Nanobody designs against 5-carboxymethyl-2-hydroxymuconate isomerase

The target was 5-carboxymethyl-2-hydroxymuconate isomerase from Legionellaceae.

Target sequence: MPHLILECSQDIHAHIDFKALFRIFHELLAEQLPTQITNCKSRVIVFDQTYAGSQCASYTHLHLTIKIMPGRAAALKQTITQQILRLLDETIKKLAVKHATISVEMIDLADNYVKLNG

Starting nanobody, numbered sequentially along the chain: QVQLQESGGGLVQPGGSLRLSCTASESSIRLIYMGWYRQISGKERELVARINYLLIENDYSDSVKGRFTITRDNTKNTVYLQMNSLKRGDTAVYYCNALFIYRGELREIWGQGTQVTVSS

Folding the sequences together gives this model.
């Protein structure tokens, strides 16, 4: 049931091996939540129009939203998001030309979440 | 326990070549990056080259670009550093370093270090 949505600015997207990245994220989530790895689904959304604060004309941005079934403790979610942030910082932030932000959040899926098998 | 096994250092004349090797002892890890830092006597440890498994391109310090090439063996957790056109300033202890996922945890480890000496 984990859905991973990575928002990625256009200036860096061509340098990232997204299959390798999502495989790592799925393996972390499968072990640490835990969940079955077959439940994890990921996608990247690339964007080119950005505005930061009051004056930044362009910036590098990565934002990962992880949506999971409710019921996990806040401390566990915090530990996992911090680990993923550290991984992104160590490996991807260096691609930024100017100002860069990386953020990760984990949120609960709504009570009305439904899916077909797959 | 994950350990790094290093080999390939030694003494070489200026202009010569050496090849370093580093293997992670555990097959169940997922590598994030793996490569070498070096410590020149009297200086702080600095990046030399590393494979970044999440990016298309590998990392090189400016001082070694064009002379050193890092490669990997995808069938085992091994990286190689081909060091060509060695200079006296390349004399250092070279440390293998790896960042990886093991049993769901992000871990970083260092090798024992390999002496490379460039001297006539």
């Amino acid at each position: 049931m984990p859905h991973l949505i990575l928002e990625c600015s256009q200036d860096i997207h061509a340098h990232i091996d997204f299959k390798a990245l999502f495989r790592i994220f799925h393996e972390l989530l499968a072990e640490q939540l835990p969940t079955q790895i077959t439940n994890c689904k990921s996608r990247v959304i690339v964007f080119d129009q950005t505005y930061a604060g009051s004056q930044c004309a362009s910036y590098t941005h990565l934002h990962l939203t992880i949506k999971i079934m409710p019921g996990r403790a806040a401390a566990l979610k915090q530990t996992i998001t911090q680990q993923i942030l550290r991984l992104l910082d160590e490996t991807i932030k260096k691609l930024a030309v100017k100002h860069a932000t990386i953020s990760v959040e984990m949120i609960d899926l709504a009570d009305n979440y439904v899916k077909l098998n797959g | 326990q994950v350990q790094l096994q290093e080999s390939g250092g030694g003494l070489v004349q200026p202009g010569g070549s050496l090849r370093l090797s580093c293997t992670a002892s555990e097959s169940s890890i997922r590598l994030i990056y793996m490569g070498w830092y070096r410590q020149i006597s009297g200086k702080e440890r600095e990046l030399v080259a590393r494979i970044n498994y999440l990016l298309i391109e590998n990392d090189y310090s400016d001082s070694v670009k064009g002379r050193f090439t890092i490669t990997r063996d995808n069938t085992k957790n091994t990286v190689y550093l081909q060091m060509n056109s060695l200079k006296r300033g390349d004399t250092a202890v070279y440390y293998c370093n790896a960042l990886f996922i093991y049993r769901g945890e992000l871990r970083e480890i260092w090798g024992q270090g390999t002496q490379v000496t460039v001297s006539s």

All structures and binding outcomes on this page came from computational prediction, and none was measured.

The first design made the mutation G104N in CDR3, where the binder's Gly104 had hydrogen-bonded through its backbone to the target's Gln32. The variant was predicted to be a better binder than the starting sequence and became the baseline. Asn104 rested against Gln32, and its backbone bonded to target Gln83. Adding a side chain probably gave the loop more surface to seat against. In CDR1, the binder's Arg30 also gained a salt bridge to target Glu31.

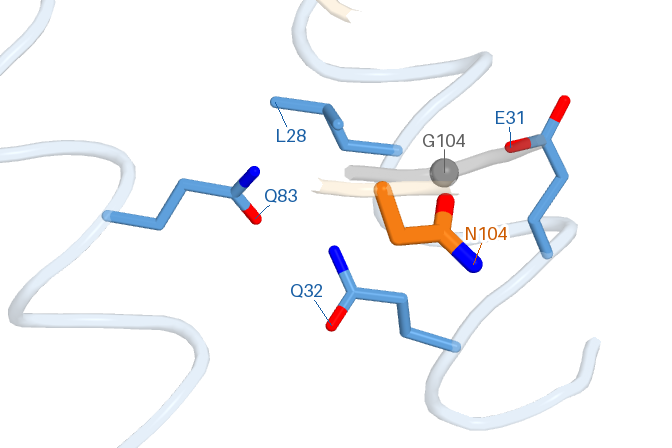
G104N near target Gln32 and Gln83, with the old side chain in gray, the new one in orange and target residues in blue. Dashes in these pictures mark polar contacts in a single prediction; a bond that most other predictions lack is treated as absent in the text.

L106F changed a nearby CDR3 leucine that, in this baseline, touched only the target's Arg86. Under this mutation, predicted binding improved, and it was carried forward. Phe106 lay across Gln83, Arg86 and Leu87 on a target helix. The broad ring likely covered leucine and the aliphatic parts of its polar neighbors more fully.

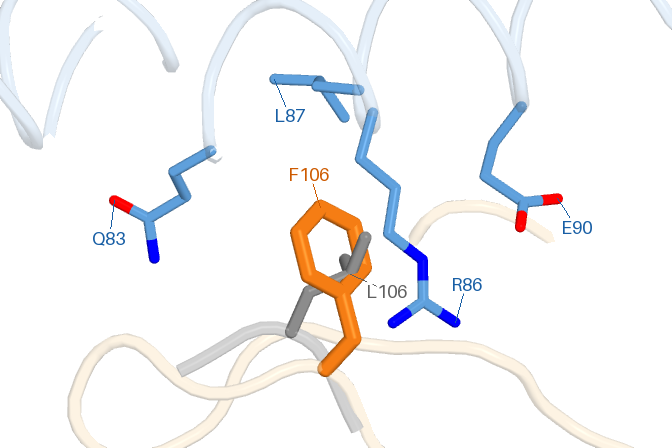
L106F beside target Gln83, Arg86, Leu87 and Glu90.

Next came R30Y/N52Q/N104G. The binder's Arg30 had touched target Ile24 and paired with Glu27 and Glu31, Asn52 in CDR2 had grazed Lys94, and Asn104 had met Gln32 and Gln83. According to the prediction, the variant bound much like the baseline, and it was not kept. Tyr30 spread over Ile24, Glu27, Leu28 and Glu31, hydrogen-bonding to the last, and Gln52 leaned on Lys94. Gly104 kept the Gln83 bond but left Gln32. Gains and losses may have cancelled.

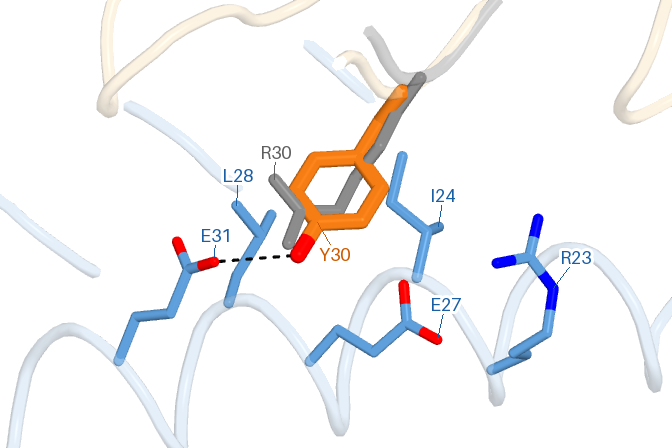
R30Y among target Ile24, Glu27, Leu28 and Glu31.

L54F altered a CDR2 leucine that sat against the target's Ala20, Leu21 and Leu87 and shared a backbone hydrogen bond with Asp17. Predicted affinity stayed about the same, so the baseline stood. Phe54 kept that bond and the contacts with Ala20 and Leu21, while exchanging Leu87 for Ile24 and Thr91. This hydrophobic patch seemed to have room for a ring without rewarding it.

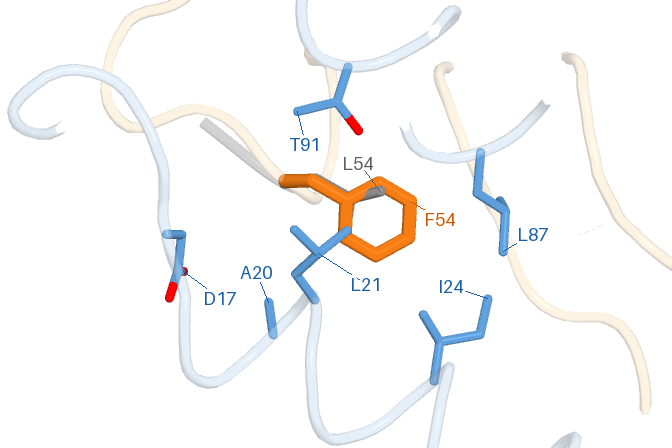
L54F with target Asp17, Ala20, Leu21, Ile24, Leu87 and Thr91.

L54I replaced the same leucine, on target Ala20, Leu21 and Leu87, with its isomer. Modeling suggested that the binder lost affinity, and the mutation was dropped. Ile54 held the Asp17 bond and touched Leu21, Ile24 and Thr91, but no longer Ala20 or Leu87. Phenylalanine had also left Leu87 at no cost, so the likelier problem was a branch close to the backbone and the loss of Ala20.

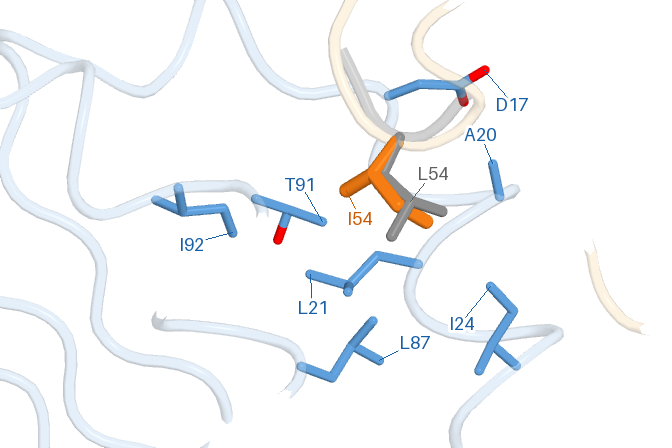
L54I with target Asp17, Ala20, Leu21, Ile24, Leu87 and Thr91.

R30T shortened the CDR1 arginine that lay on the target's Ile24 and formed salt bridges with Glu27 and Glu31. The variant was predicted to be a worse binder than the baseline and was set aside. Thr30 touched only Ile24. It was probably too short to engage the glutamates, which arginine had reached with its charge and tyrosine with its ring and hydroxyl.

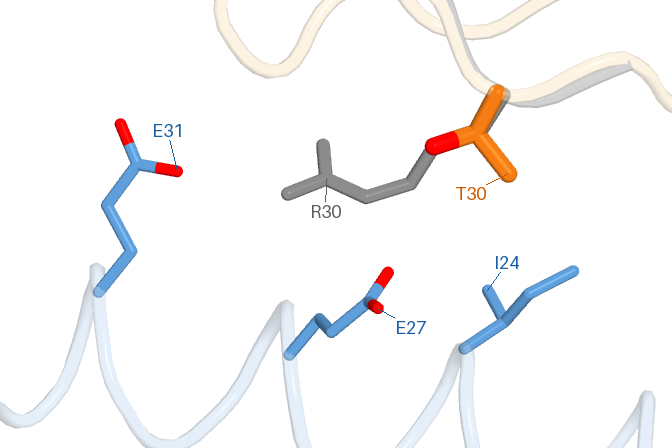
R30T facing target Ile24, Glu27 and Glu31.

N52H changed the CDR2 asparagine that made only glancing contact with the target's Lys94. Under this mutation, computed binding was essentially unaffected, and the baseline remained. His52 hydrogen-bonded to the backbone of Glu90 and rested on Thr91 and Lys94. The closer fit brought no clear benefit, which the contacts did not explain.

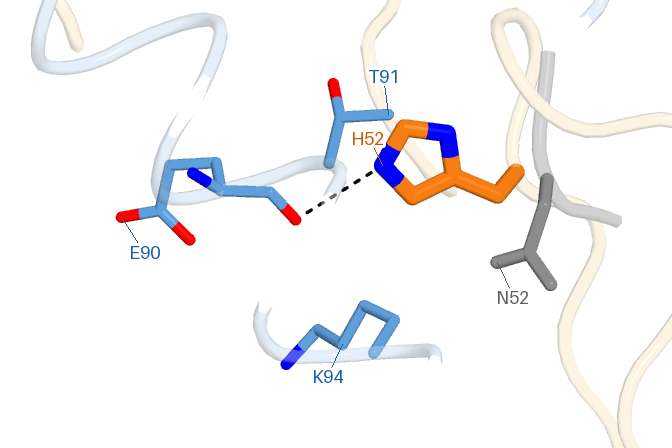
N52H next to target Glu90, Thr91 and Lys94.

L55M/I56T/F106Y spanned CDR2 and CDR3. The binder's Leu55 had nestled among target Ile16, Thr91 and Leu95. Ile56 had covered His15, Ile16 and Asp17, with a backbone bond to His15, and Phe106 had covered Gln83, Arg86 and Leu87. According to the prediction, the variant bound far worse than the baseline, and it was discarded. The model could not place it reliably on the target, so no new contacts could be read. Disturbing several hydrophobic contacts at once may have been too much, but no single mutation could be blamed.

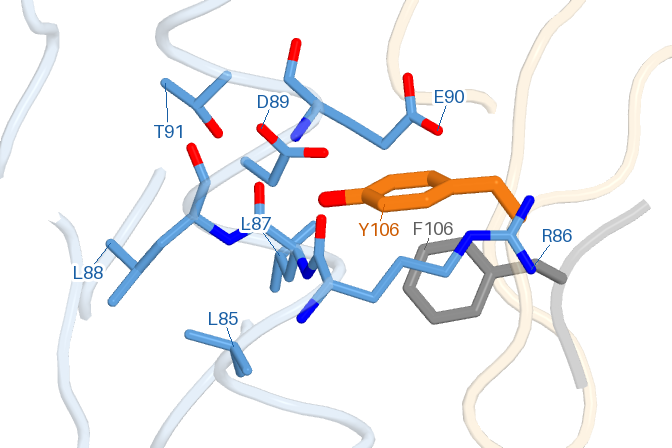
F106Y near target Arg86, Leu87 and Glu90, with the variant laid onto the earlier design's pose.

I56V trimmed the CDR2 isoleucine that ran along the target's His15, Ile16 and Asp17. Predicted affinity held roughly level, and the mutation was not adopted. Val56 retained the backbone bond and the packing with His15 but withdrew from the other two residues, suggesting that those extra contacts contributed little.

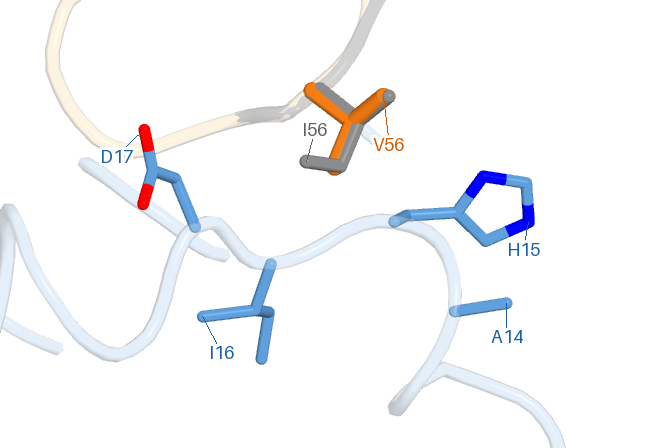
I56V alongside target Ala14, His15, Ile16 and Asp17.

R50Q neutralized a CDR2 arginine that lay against the target's Lys94, bringing positive charges together. Modeling suggested that the binder retained about the same affinity, leaving the baseline in place. Gln50 hydrogen-bonded to Lys94. Although this looked like a better chemical match, the repulsion may have been mild to begin with.

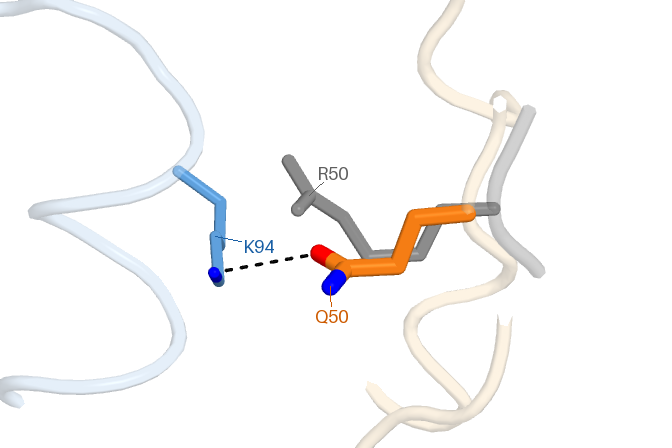
R50Q opposite target Lys94.

R50A cut the same arginine, beside target Lys94, back to a methyl group. The variant was predicted to be about as good a binder as the baseline and was not kept. Ala50 had no consistent contact with the target. Arginine thus seemed to offer little net benefit, perhaps because its packing and its repulsion offset each other.

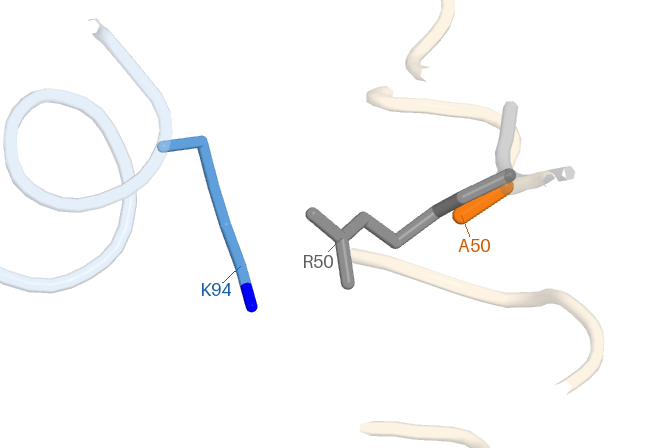
R50A opposite target Lys94.

L55N put an amide in place of the CDR2 leucine among the target's Ile16, Thr91 and Leu95. Under this mutation, predicted binding was far worse, and it was dropped. Asn55 hydrogen-bonded to the backbones of His15 and Thr91 and touched Lys94, but lost the packing on Ile16 and Leu95. The polar bonds were probably a poor substitute for a well-fitted hydrophobic side chain.

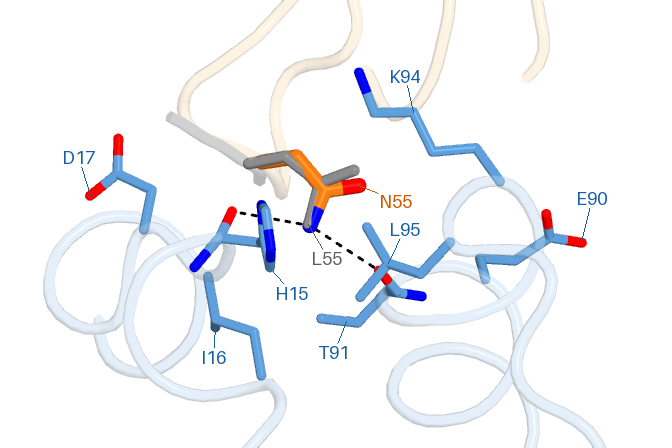
L55N among target His15, Ile16, Thr91, Lys94 and Leu95.

R30Q/L99P/F106T changed the binder's Arg30, which had paired with target Glu27 and Glu31, along with Leu99 in CDR3, which had leaned on Glu90, and Phe106, which had covered Gln83, Arg86 and Leu87. According to the prediction, the variant bound far worse than the baseline, and it was discarded. Gln30 touched only Leu28, Pro99 made no lasting contact, and Thr106 hydrogen-bonded to Glu90. The binder's Asn104 also left Gln32 and Gln83. The lost salt bridges, the lost ring and a proline constraining the loop could each have contributed.

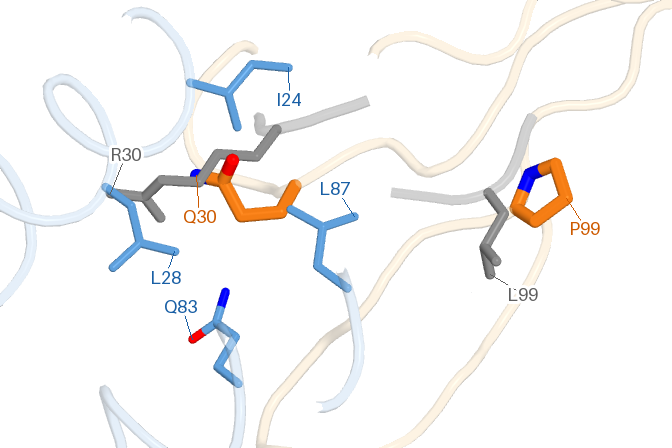
R30Q and L99P near target Ile24, Leu28, Gln83 and Leu87, with the old binder laid onto the new pose.

R30K/R50E/N52H changed the binder's Arg30, on target Ile24, Glu27 and Glu31, together with Arg50 and Asn52, both beside Lys94. Predicted affinity went up, and this design became the baseline. Lys30 lay along Ile24, Glu27 and Leu28 and kept the salt bridge to Glu31. Glu50 formed a salt bridge with Lys94, while His52 bonded to the Glu90 backbone and rested on Thr91 and Lys94. Turning repulsion into attraction was a plausible cause, since merely removing the charge at position 50 had done little. N52H alone had been neutral, however, and the other two were never tried singly, so the gain belonged to the combination.

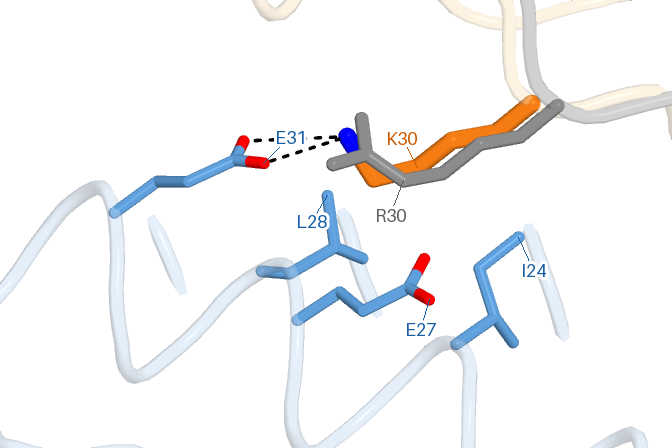
R30K among target Ile24, Glu27, Leu28 and Glu31.

L55I/L99S/F106W replaced the binder's Leu55 on target Ile16, Thr91 and Leu95, Leu99 on Glu90, and Phe106 on Gln83, Arg86 and Leu87. Modeling suggested that the binder lost a great deal of affinity, and the baseline stood. Ile55 touched Thr91, Lys94 and Leu95 but missed Ile16, Ser99 fell out of contact, and Trp106 shifted from Gln83 toward Glu90. The binder's His52 also lost its bond to Glu90. The loss of Ile16 echoed L55N, though any of the three mutations could have been responsible.

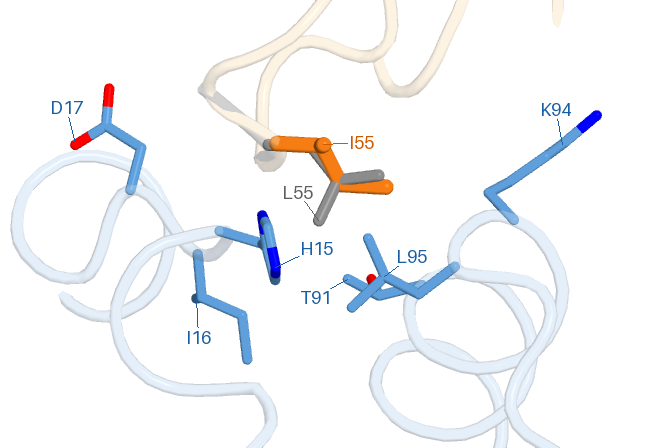
L55I among target Ile16, Thr91, Lys94 and Leu95.

F106Y added a hydroxyl to the CDR3 ring lying on the target's Gln83, Arg86 and Leu87. The variant was predicted to be about as good a binder as the baseline and was not adopted. Tyr106 kept that packing and added hydrogen bonds to the backbones of Gln83 and Leu87, so the ring seemed to be what mattered. This also pointed toward the CDR2 mutations in L55M/I56T/F106Y, although that design had a different baseline.

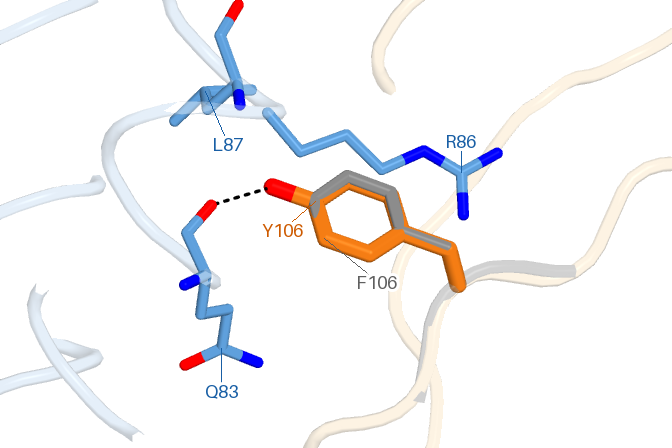
F106Y against target Gln83, Arg86 and Leu87.

L54Y returned to the CDR2 leucine on the target's Ala20, Leu21 and Leu87. Under this mutation, computed binding was about unchanged, and leucine stayed. Tyr54 preserved those contacts and the Asp17 backbone bond and also reached Ile24. The binder's Lys30 stopped packing on target Glu27, which may have offset the added contact.

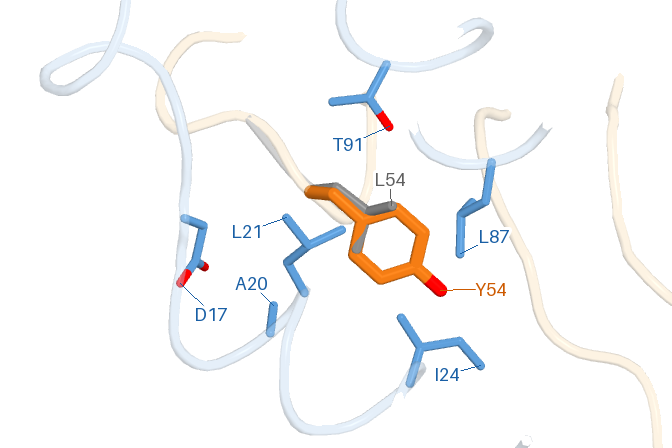
L54Y with target Asp17, Ala20, Leu21, Ile24 and Leu87.

L54F was tried again on the newer baseline, where Leu54 still met the target's Ala20, Leu21 and Leu87. According to the prediction, the variant bound no differently from the baseline, and it was not kept. Phe54 held Asp17, Ala20 and Leu21 and traded Leu87 for Ile24. As before, extra bulk seemed to be accommodated without adding anything.

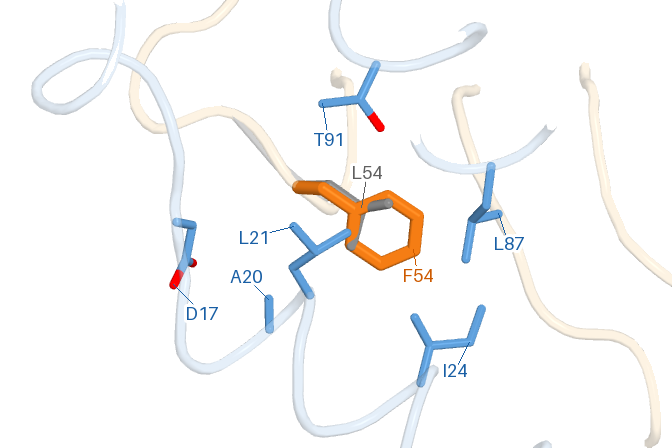
L54F with target Asp17, Ala20, Leu21, Ile24 and Leu87.

The best design overall was R30K/R50E/N52H/G104N/L106F. It was predicted to bind far better than the starting nanobody, with a confidently modeled interface.

Final sequence: QVQLQESGGGLVQPGGSLRLSCTASESSIKLIYMGWYRQISGKERELVAEIHYLLIENDYSDSVKGRFTITRDNTKNTVYLQMNSLKRGDTAVYYCNALFIYRNEFREIWGQGTQVTVSS

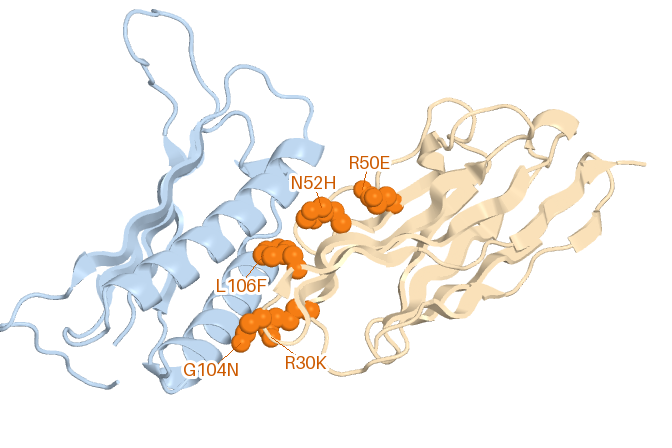
The final complex, with the target in pale blue, the binder in pale orange and the side chains that differ from the start as orange spheres.

For this target, the predictions favored well-fitted hydrophobic contacts supported by complementary charges. In CDR2, they favored leucine at binder position 55, against target Ile16, Thr91 and Leu95. Position 54 accepted leucine, phenylalanine or tyrosine over Ala20 and Leu21, and position 56 accepted isoleucine or valine, with the backbones of these two positions bonded to Asp17 and His15. In CDR3, they favored phenylalanine or tyrosine at 106, across target Gln83, Arg86 and Leu87, and asparagine at 104, beside Gln32.

Binder position 30 did best with a long side chain able to reach target Glu31, as lysine and arginine did. Glutamate at 50 and histidine at 52 suited the area around target Lys94, although their benefit appeared only in combination with Lys30.

The predictions argued against asparagine at 55, isoleucine at 54 and threonine at 30. Every design that replaced Leu55 or Leu99 fared far worse, although Leu99 was never changed alone. Extra hydrogen bonds did not by themselves raise predicted affinity, and they did not make up for lost hydrophobic packing.